A Helical Minibinder on a Rhodanese-like Domain from Formosa

The target is a rhodanese-like domain-containing protein from Formosa, and the chain shown may be only one domain of it. Rhodanese-like domains are a widespread fold, and many of them handle sulfur through a cysteine in a loop.

Target sequence: MGLLDFLFRKQKRDIEHFKSKGAIILDVRTPKEYKKDHIIGSENVPIDQLQQKKSTLKKAQKPFIVCCASGVRSAKAVKFLLLNGIEATNGGSYKSLKKIL

The site joins two helical stretches. One, near the start of the chain, offers the target's Leu3, Leu4, Leu7 and Phe8, with Gln11 further along. The other offers Val72, Ala75, Lys76 and Lys79. Ser70 and Gly71 lie in a loop, and Asn90 lies in a strand. The surface is therefore largely greasy, with a positive charge at Lys76 and a polar spot at Asn90.

The binder is a small helical protein of 74 residues.

Starting sequence: DLTLDEFEEMLREALEESDSKDDAVLTVLRFVFMMPVSESTLKEIVRKLREFVKNNPFKEKEKKRLEKDIDDLQ

This is the structural model for those sequences.
């Protein structure tokens, strides 16, 4: 059992925990990507707009499961949200996340 | 804290398990962004990732994206 397997399993457990707390699914892909396909019920805030939307996201007073295409943009987004006192976890790719919601 | 040895293990595993080198680097990046790491280790990780991207064939769009993501670690 390798380090990556451990990290992916931890990520899945964290997603399940956030889901149980009523987390909002936050898709940080571009509007063009989001319009083509996305998780029904998710919100789209492109990663480049996170700074501008920070106060709105904080006012929701809900945790976020953040997703994107590959999991990299969402990792950056989670780091930004956590630094700003907003509870968030990385949901990875929206396609993989869709399958476990 | 993430160590250089752990990073190298992660990259090796990702290369073995991924369909492409692009996916392997993206997988490593998604976890490295989230992990606590010392400044000195992070500098070495960035250097090693830049070397990997430079020394392996990638499509132009993939290379440009990977280089930006690696820069964003710092």
């Amino acid at each position: 059992m390798g380090l990556l397997d451990f990290l992916f399993r931890k990520q899945k457990r964290d997603i399940e925990h956030f889901k149980s707390k009523g987390a909002i699914i936050l898709d940080v892909r571009t509007p063009k990507e989001y319009k083509k396909d996305h998780i029904i019920g998710s919100e789209n805030v492109p990663i480049d707009q996170l700074q501008q939307k920070k106060s709105t996201l904080k006012k929701a007073q809900k945790p976020f499961i953040v997703c994107c295409a590959s999991g990299v943009r969402s990792a950056k987004a989670v780091k930004f949200l956590l630094l700003n006192g907003i509870e968030a976890t990385n949901g990875g790719s929206y396609k993989s996340l869709k399958k476990i919601l | 804290d993430l160590t250089l040895d752990e990073f190298e293990e992660m990259l090796r595993e990702a290369l073995e398990e991924s369909d492409s080198k692009d996916d392997a680097v993206l997988t490593v990046l998604r976890f490295v962004f989230m992990m606590p790491v010392s400044e000195s280790t992070l500098k070495e990780i960035v250097r090693k990732l830049r070397e990997f991207v430079k020394n392996n064939p990638f499509k132009e769009k993939e290379k440009k994206r990977l280089e930006k993501d690696i820069d964003d670690l710092q």

In the starting model, the binder's helix 1 (Glu6, Glu9, Met10, Glu13) lies along the target's first helix. Helix 2 (Leu26, Thr27, Arg30, Phe31, Phe33, Met34) reaches both stretches, and Asp69 and Asp72 on helix 4 pair with Lys76. Everything here, structures and outcomes alike, is computed; no assay has tested any of it.

Each mutant is compared with the parent sequence, meaning the best design so far.

1. Does glutamine in place of Met34 leave binding unchanged? No, predicted binding goes down, and by a large margin, so the parent sequence stays. Met34 sits on helix 2, where it rests against the target's Ala75 and Val78. The mutant's modelled pose is too uncertain to show what Gln34 touches. One possible reason is that a polar side chain gives up greasy contact with those two residues.

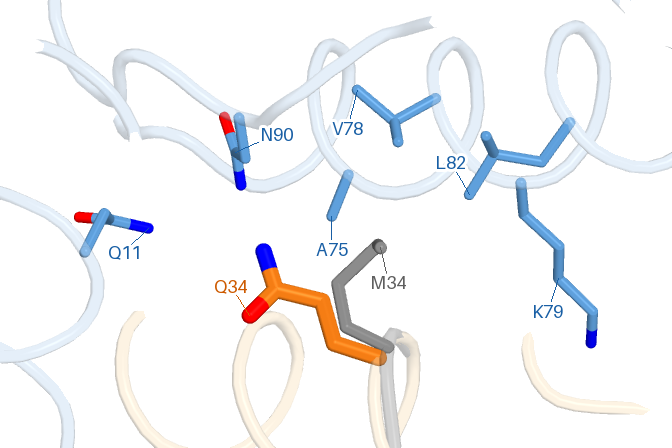
Glutamine (orange) in place of Met34 (gray), with the target's Ala75, Val78 and Asn90 among the residues in blue. The close-ups each come from a single predicted structure, whose polar contacts are dashed; the discussion ignores those that don't recur across predictions.

2. Judge the mutant with arginine in place of Glu6 and aspartate in place of Glu13, both on helix 1: does binding to the target drop? Yes, it is predicted to drop, and the parent sequence stays. Arg6 still touches the target's Leu3, as Glu6 did. Glu13 hydrogen-bonds to the backbone of Leu3 and Leu4 and packs against Gly2 and Leu4; Asp13 keeps only the Leu4 packing. Aspartate is shorter, so it may not reach as well, but the two substitutions are not separated.

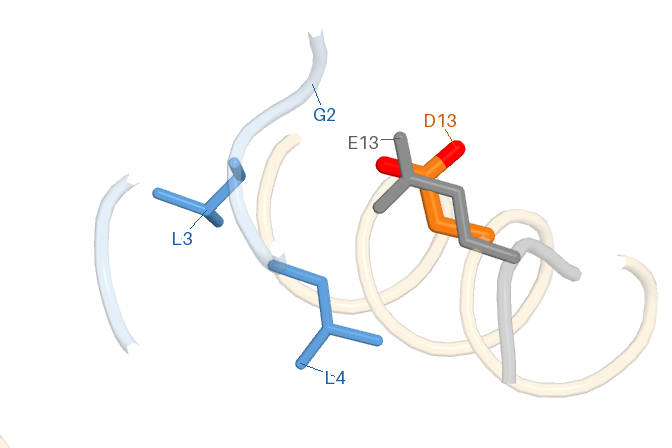
Aspartate in place of Glu13, with the target's Gly2, Leu3 and Leu4.

3. In a hypothetical where the parent sequence acquires leucine in place of both Phe31 and Phe33, which direction would binding move? Downward, most likely, and far; the parent sequence stays. On helix 2, Phe31 fills the space between the target's Leu4, Leu7 and Phe8, while Phe33 lies against Val72 and Lys76. The mutant's pose is not reliable enough to read new contacts. Losing two aromatic rings at once may cost too much buried surface, though the pair cannot say which ring matters more.

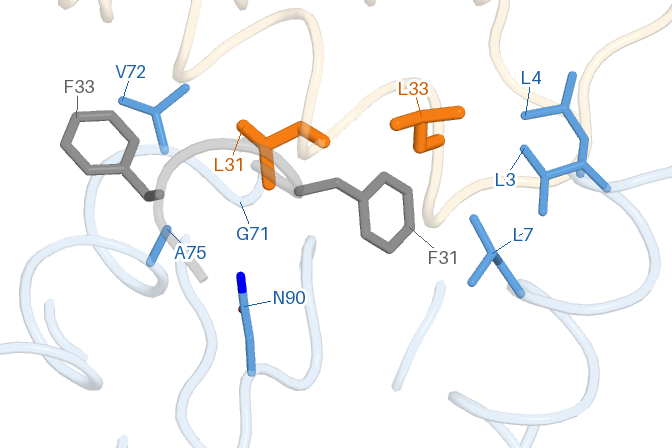
Leucine in place of Phe31 and Phe33, with the target's Leu4, Leu7, Val72 and Ala75 among the residues drawn.

4. Is this binder improved by leucine in place of Phe31 together with glutamine in place of Phe33? It appears not; binding is predicted to worsen greatly, and the parent sequence is kept. The same two aromatic side chains are lost from the same greasy surface, and again the model gives no trustworthy view of the replacements. Glutamine is also polar, which probably suits Val72 poorly, but the shares of the two substitutions remain unknown.

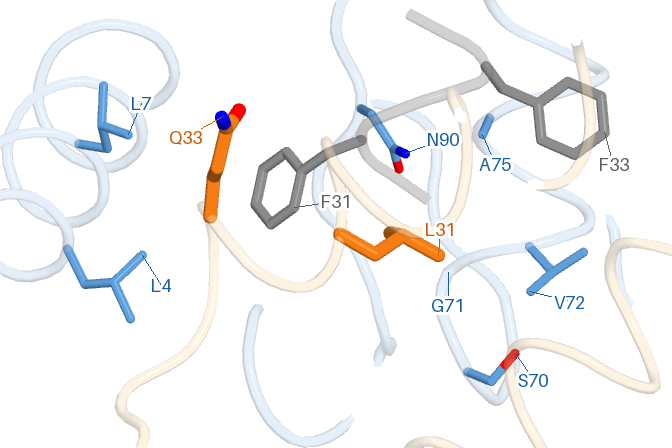
Leucine in place of Phe31 and glutamine in place of Phe33, with the target's Leu4, Leu7, Val72 and Ala75 among the residues drawn.

5. After proline replaces Glu9 and valine replaces Met35, is binding to the target going down? Yes, the prediction goes down, and the parent sequence stays. Glu9, on helix 1, packs against the target's Leu3; Pro9 has no lasting contact. Met35, in the loop after helix 2, packs against Leu7, which the smaller Val35 only grazes. Glu13 gains a hydrogen bond to the backbone of Asp5, evidently without making up the difference. Lost greasy contact is a plausible cause, shared between the substitutions in unknown proportion.

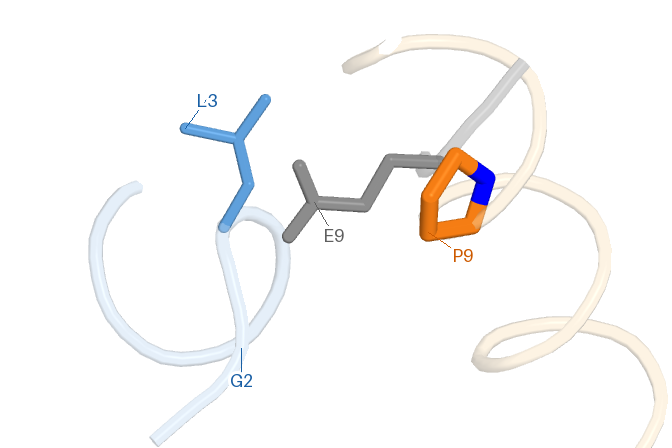
Proline in place of Glu9, with the target's Gly2 and Leu3.

6. True or false: tyrosine in place of Met34, with glutamate in place of Asp72, strengthens binding to the target. False; binding is predicted to get weaker, and the parent sequence stays. Tyr34 keeps Ala75 and Val78 and adds Lys79 and Asn90. Glu72, on helix 4, keeps the salt bridge with the target's Lys76 but not the packing against it. Elsewhere, Leu26 loses Ser70, and both Arg30 and Asp69 lose Val72. The larger tyrosine may disturb its neighbors, but the contacts do not settle the matter.

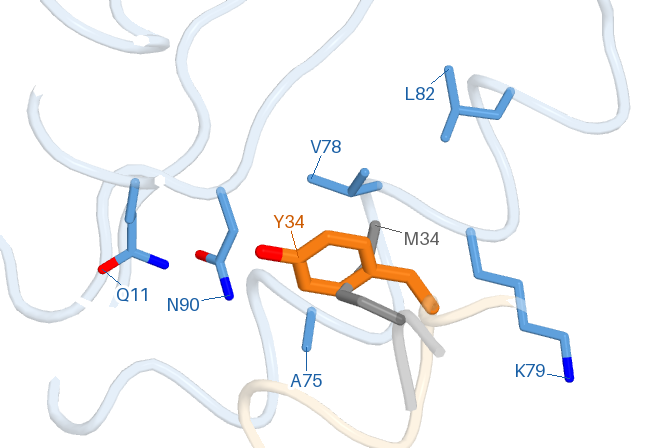
Tyrosine in place of Met34, with the target's Ala75, Val78, Lys79 and Asn90 among the residues drawn.

7. Does methionine in place of Arg30 leave binding unchanged? No, predicted binding goes up, and this mutant becomes the parent sequence. Arg30, on helix 2, hydrogen-bonds to the target's Gln11 and to the backbone of Ser70, and packs against Gly71 and Val72. Met30 gives up both hydrogen bonds, keeps Gly71 and gains Phe8. This is a single substitution, so the gain belongs to it. An uncharged, greasy side chain probably suits the neighborhood of Phe8 better than a charged one.

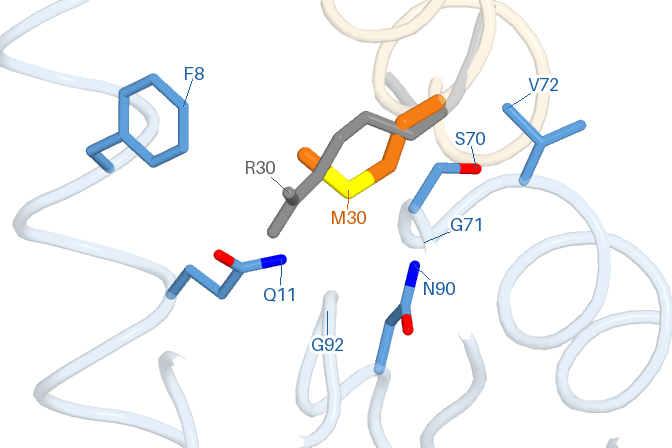
Methionine in place of Arg30, with the target's Phe8, Gln11, Ser70 and Gly71 among the residues drawn.

8. Judge the mutant with aspartate in place of Glu8 and glutamine in place of Met34: does binding to the target drop? Yes, the predicted drop is large, and the parent sequence, now carrying Met30, stays. Position 8, on helix 1, has no steady contact with the target before or after. Gln34 keeps Ala75, gives up Val78 and touches Asn90, while Met10 gains Leu3. These modest changes do not explain so large a fall.

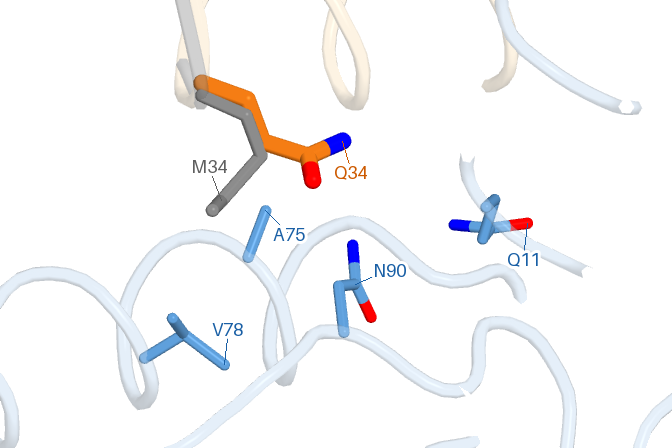
Glutamine in place of Met34, with the target's Gln11, Ala75, Val78 and Asn90.

9. In a hypothetical where the parent sequence acquires glutamine in place of both Glu17 and Met34, which direction would binding move? Upward, most likely, and the double mutant becomes the parent sequence. Position 17, at helix 1, stays on the fringe, only brushing the target's Leu4 and now Asp5. Gln34 exchanges Val78 for Asn90, both packing against it and hydrogen-bonding to it. A polar partner for polar Asn90 is a reasonable explanation, but the substitutions came together and the credit cannot be divided.

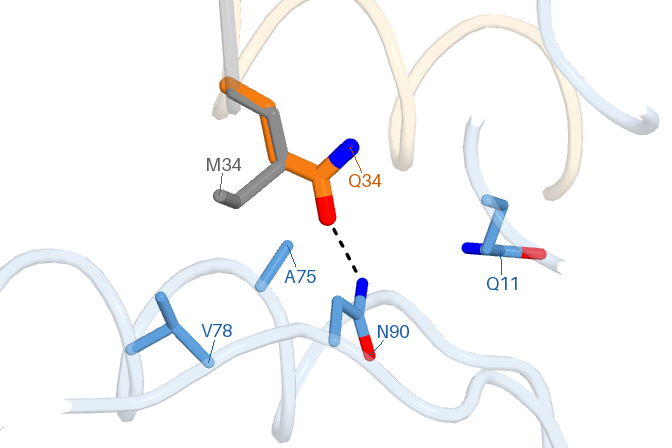
Glutamine in place of Met34, with the target's Gln11, Ala75, Val78 and Asn90.

10. Is this binder improved by aspartate in place of Glu6 and methionine in place of Gln34? It appears not; binding is predicted to worsen, and the parent sequence stays. Asp6 still packs against the target's Leu3. Met34 regains Val78 and keeps Ala75 and Asn90, but it cannot make the side-chain hydrogen bond to Asn90. That loss may weigh against the mutant, although the shorter acid at position 6 could also contribute.

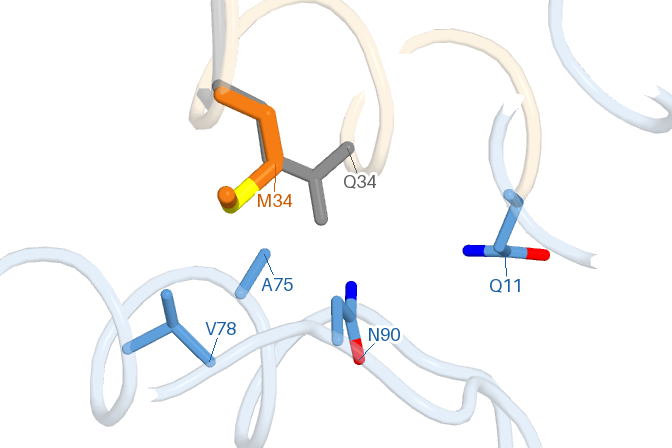
Methionine in place of Gln34, with the target's Gln11, Ala75, Val78 and Asn90.

11. After glutamate replaces Gln17 and asparagine replaces Met30, is binding to the target going down? Yes, it is predicted to go down sharply, and the parent sequence stays. Glu17 still only brushes Leu4. Asn30 keeps Gly71 and gains a hydrogen bond to the target's Asn90, but it loses Phe8, and Gln34 loses its own bond to Asn90. A small polar side chain is probably a poor match for Phe8, though the change at 17 is not ruled out.

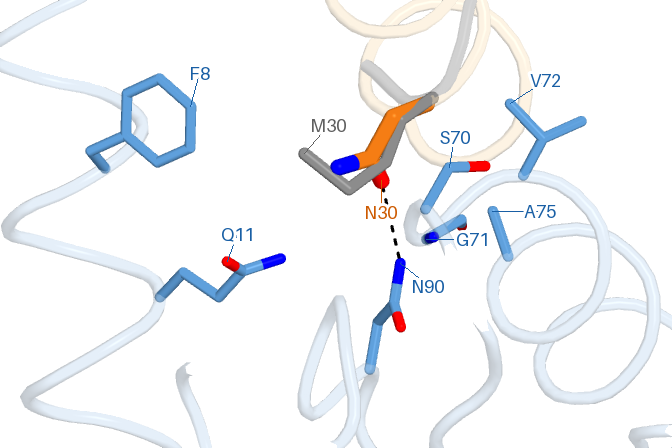
Asparagine in place of Met30, with the target's Phe8, Gly71 and Asn90 among the residues drawn.

12. True or false: isoleucine in place of Thr27, with arginine in place of Asp72, strengthens binding to the target. False; binding is predicted to get much weaker, and the parent sequence stays. Ile27, on helix 2, packs against the target's Leu4 and Phe8 just as Thr27 does. At position 72, the salt bridge with Lys76 disappears and Arg72 lies near the target's Arg73, a like charge. Asp69 loses its salt bridge too. Repulsion between positive charges is the likelier culprit, but the pair does not prove it.

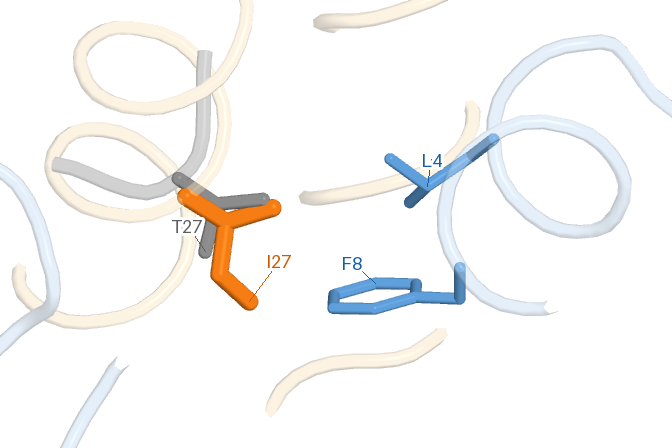
Isoleucine in place of Thr27, with the target's Leu4 and Phe8.

13. Does tryptophan in place of Phe33 leave binding unchanged? Yes, the prediction is essentially unchanged, and the parent sequence stays. On helix 2, Phe33 packs against the target's Val72 and Lys76. Trp33 keeps Lys76, drops Val72 and picks up Ala75 and Lys79. Meanwhile Met10 loses Leu7 and Asp69 loses its salt bridge with Lys76. Another large greasy side chain seems able to cover this patch, with gains and losses roughly cancelling.

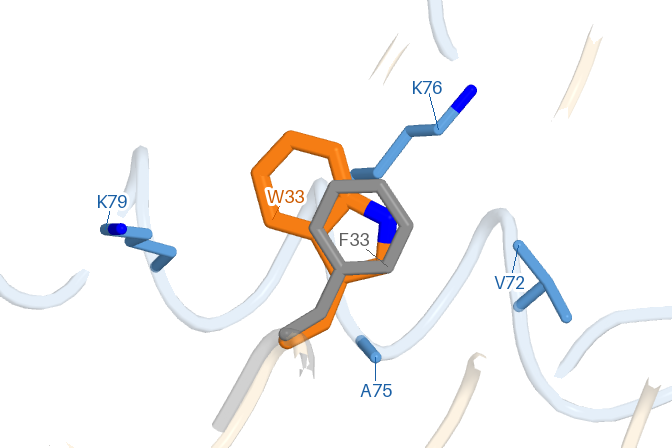
Tryptophan in place of Phe33, with the target's Val72, Ala75, Lys76 and Lys79.

14. Judge the mutant with tryptophan in place of Met10 and leucine in place of Asp69: does binding to the target drop? Yes, it is predicted to drop a long way, and the parent sequence stays. Trp10, on helix 1, touches Leu3 and Leu4 as well as the Leu7 that Met10 already meets. Leu69, on helix 4, still packs against Val72 but has no charge to pair with Lys76. That missing charge may contribute, but the contacts leave the size of the fall, and each substitution's share, unexplained.

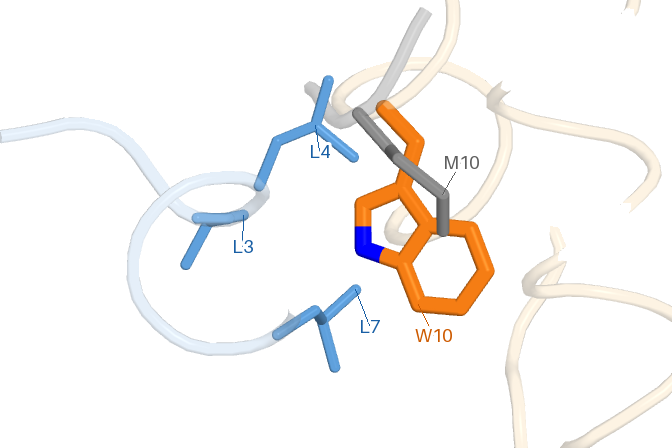
Tryptophan in place of Met10, with the target's Leu3, Leu4 and Leu7.

15. In a hypothetical where the parent sequence acquires leucine in place of Phe33, which direction would binding move? Probably nowhere; the prediction stays flat, and the parent sequence is kept. Leu33 holds on to the target's Lys76 and exchanges Val72 for Ala75, while Thr27 loses Leu4. A greasy side chain seems to be enough here, with or without an aromatic ring. This makes Phe31 the stronger suspect in the earlier double leucine mutant, although that one was built on a different parent.

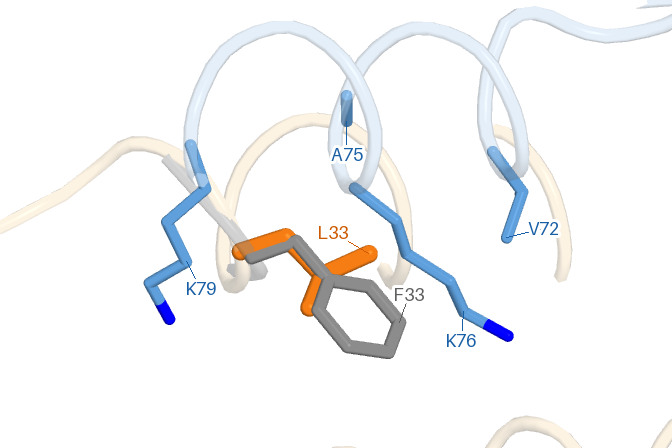
Leucine in place of Phe33, with the target's Val72, Ala75, Lys76 and Lys79.

16. Is this binder improved by tyrosine in place of Phe33 and histidine in place of Gln34? It appears not; binding is predicted to worsen, and the parent sequence stays. Tyr33 packs against the target's Ala75 and Lys76, much as Leu33 does. His34 hydrogen-bonds to the backbone of Ala75 and touches Val78, but it loses Asn90 altogether. The bulkier ring at 34 may fit less well, yet neither substitution can be blamed alone.

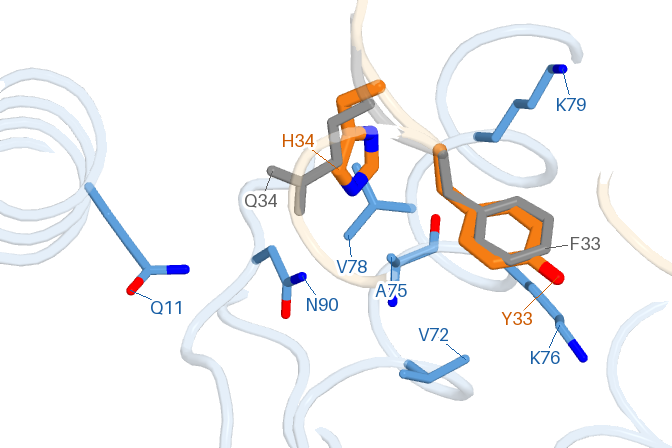
Tyrosine in place of Phe33 and histidine in place of Gln34, with the target's Val72, Ala75, Lys76, Val78 and Asn90 among the residues drawn.

17. After asparagine replaces Gln34, is binding to the target going down? No, it is predicted to stay level, and the parent sequence stays. Asn34 gives up Asn90, keeps its packing against Ala75 and hydrogen-bonds to that residue's backbone instead. Asparagine carries the same amide group as glutamine on a shorter chain, so it can probably replace one polar contact with another.

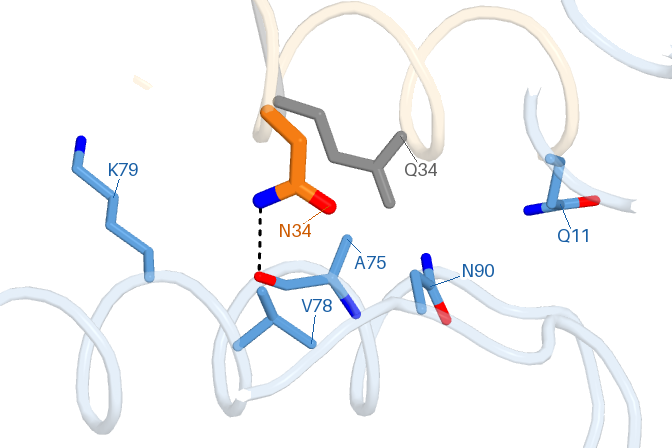
Asparagine in place of Gln34, with the target's Gln11, Ala75, Val78, Lys79 and Asn90.

The best design overall is therefore the starting sequence with methionine at 30 and glutamine at 17 and 34. It is predicted to bind far better than the start, with a confidently modelled interface.

Final sequence: DLTLDEFEEMLREALEQSDSKDDAVLTVLMFVFQMPVSESTLKEIVRKLREFVKNNPFKEKEKKRLEKDIDDLQ

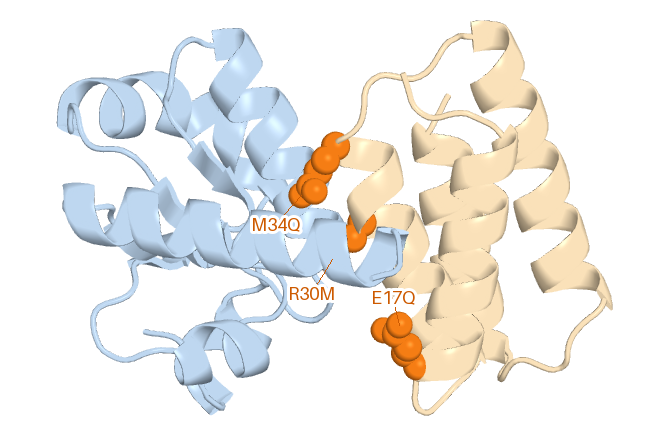
The whole final complex, target in pale blue and binder in pale orange, with the side chains that differ from the start shown as orange spheres.

What does this target want from a binder? The predictions favor a greasy core on helix 2. Phe31 sits among Leu4, Leu7 and Phe8, and both mutants that lost it fell far, though always with a change at 33. Position 33 needs a greasy side chain but not a particular one: phenylalanine, tryptophan and leucine score alike. At position 30, methionine beside Phe8 is the clearest gain, while arginine is weaker and asparagine, tested with another change, fared badly.

Position 34 depends on its surroundings. Glutamine did poorly in the original parent and alongside aspartate at 8, yet belongs to the best design, where asparagine serves equally well. An amide near Ala75 and Asn90 is favored there, but not as a rule for every background.

Around the core, Glu13 is worth keeping for its hydrogen bonds to the target's backbone, and Met10 and Met35 for their contact with Leu7. Acids at 69 and 72 suit Lys76, although the tryptophan mutant at 33 held level without the Asp69 salt bridge. The predictions advise against placing positive charge at 72, polar side chains against Phe8, or trust in added contacts alone: several mutants touched more of the target and were still predicted to bind less well.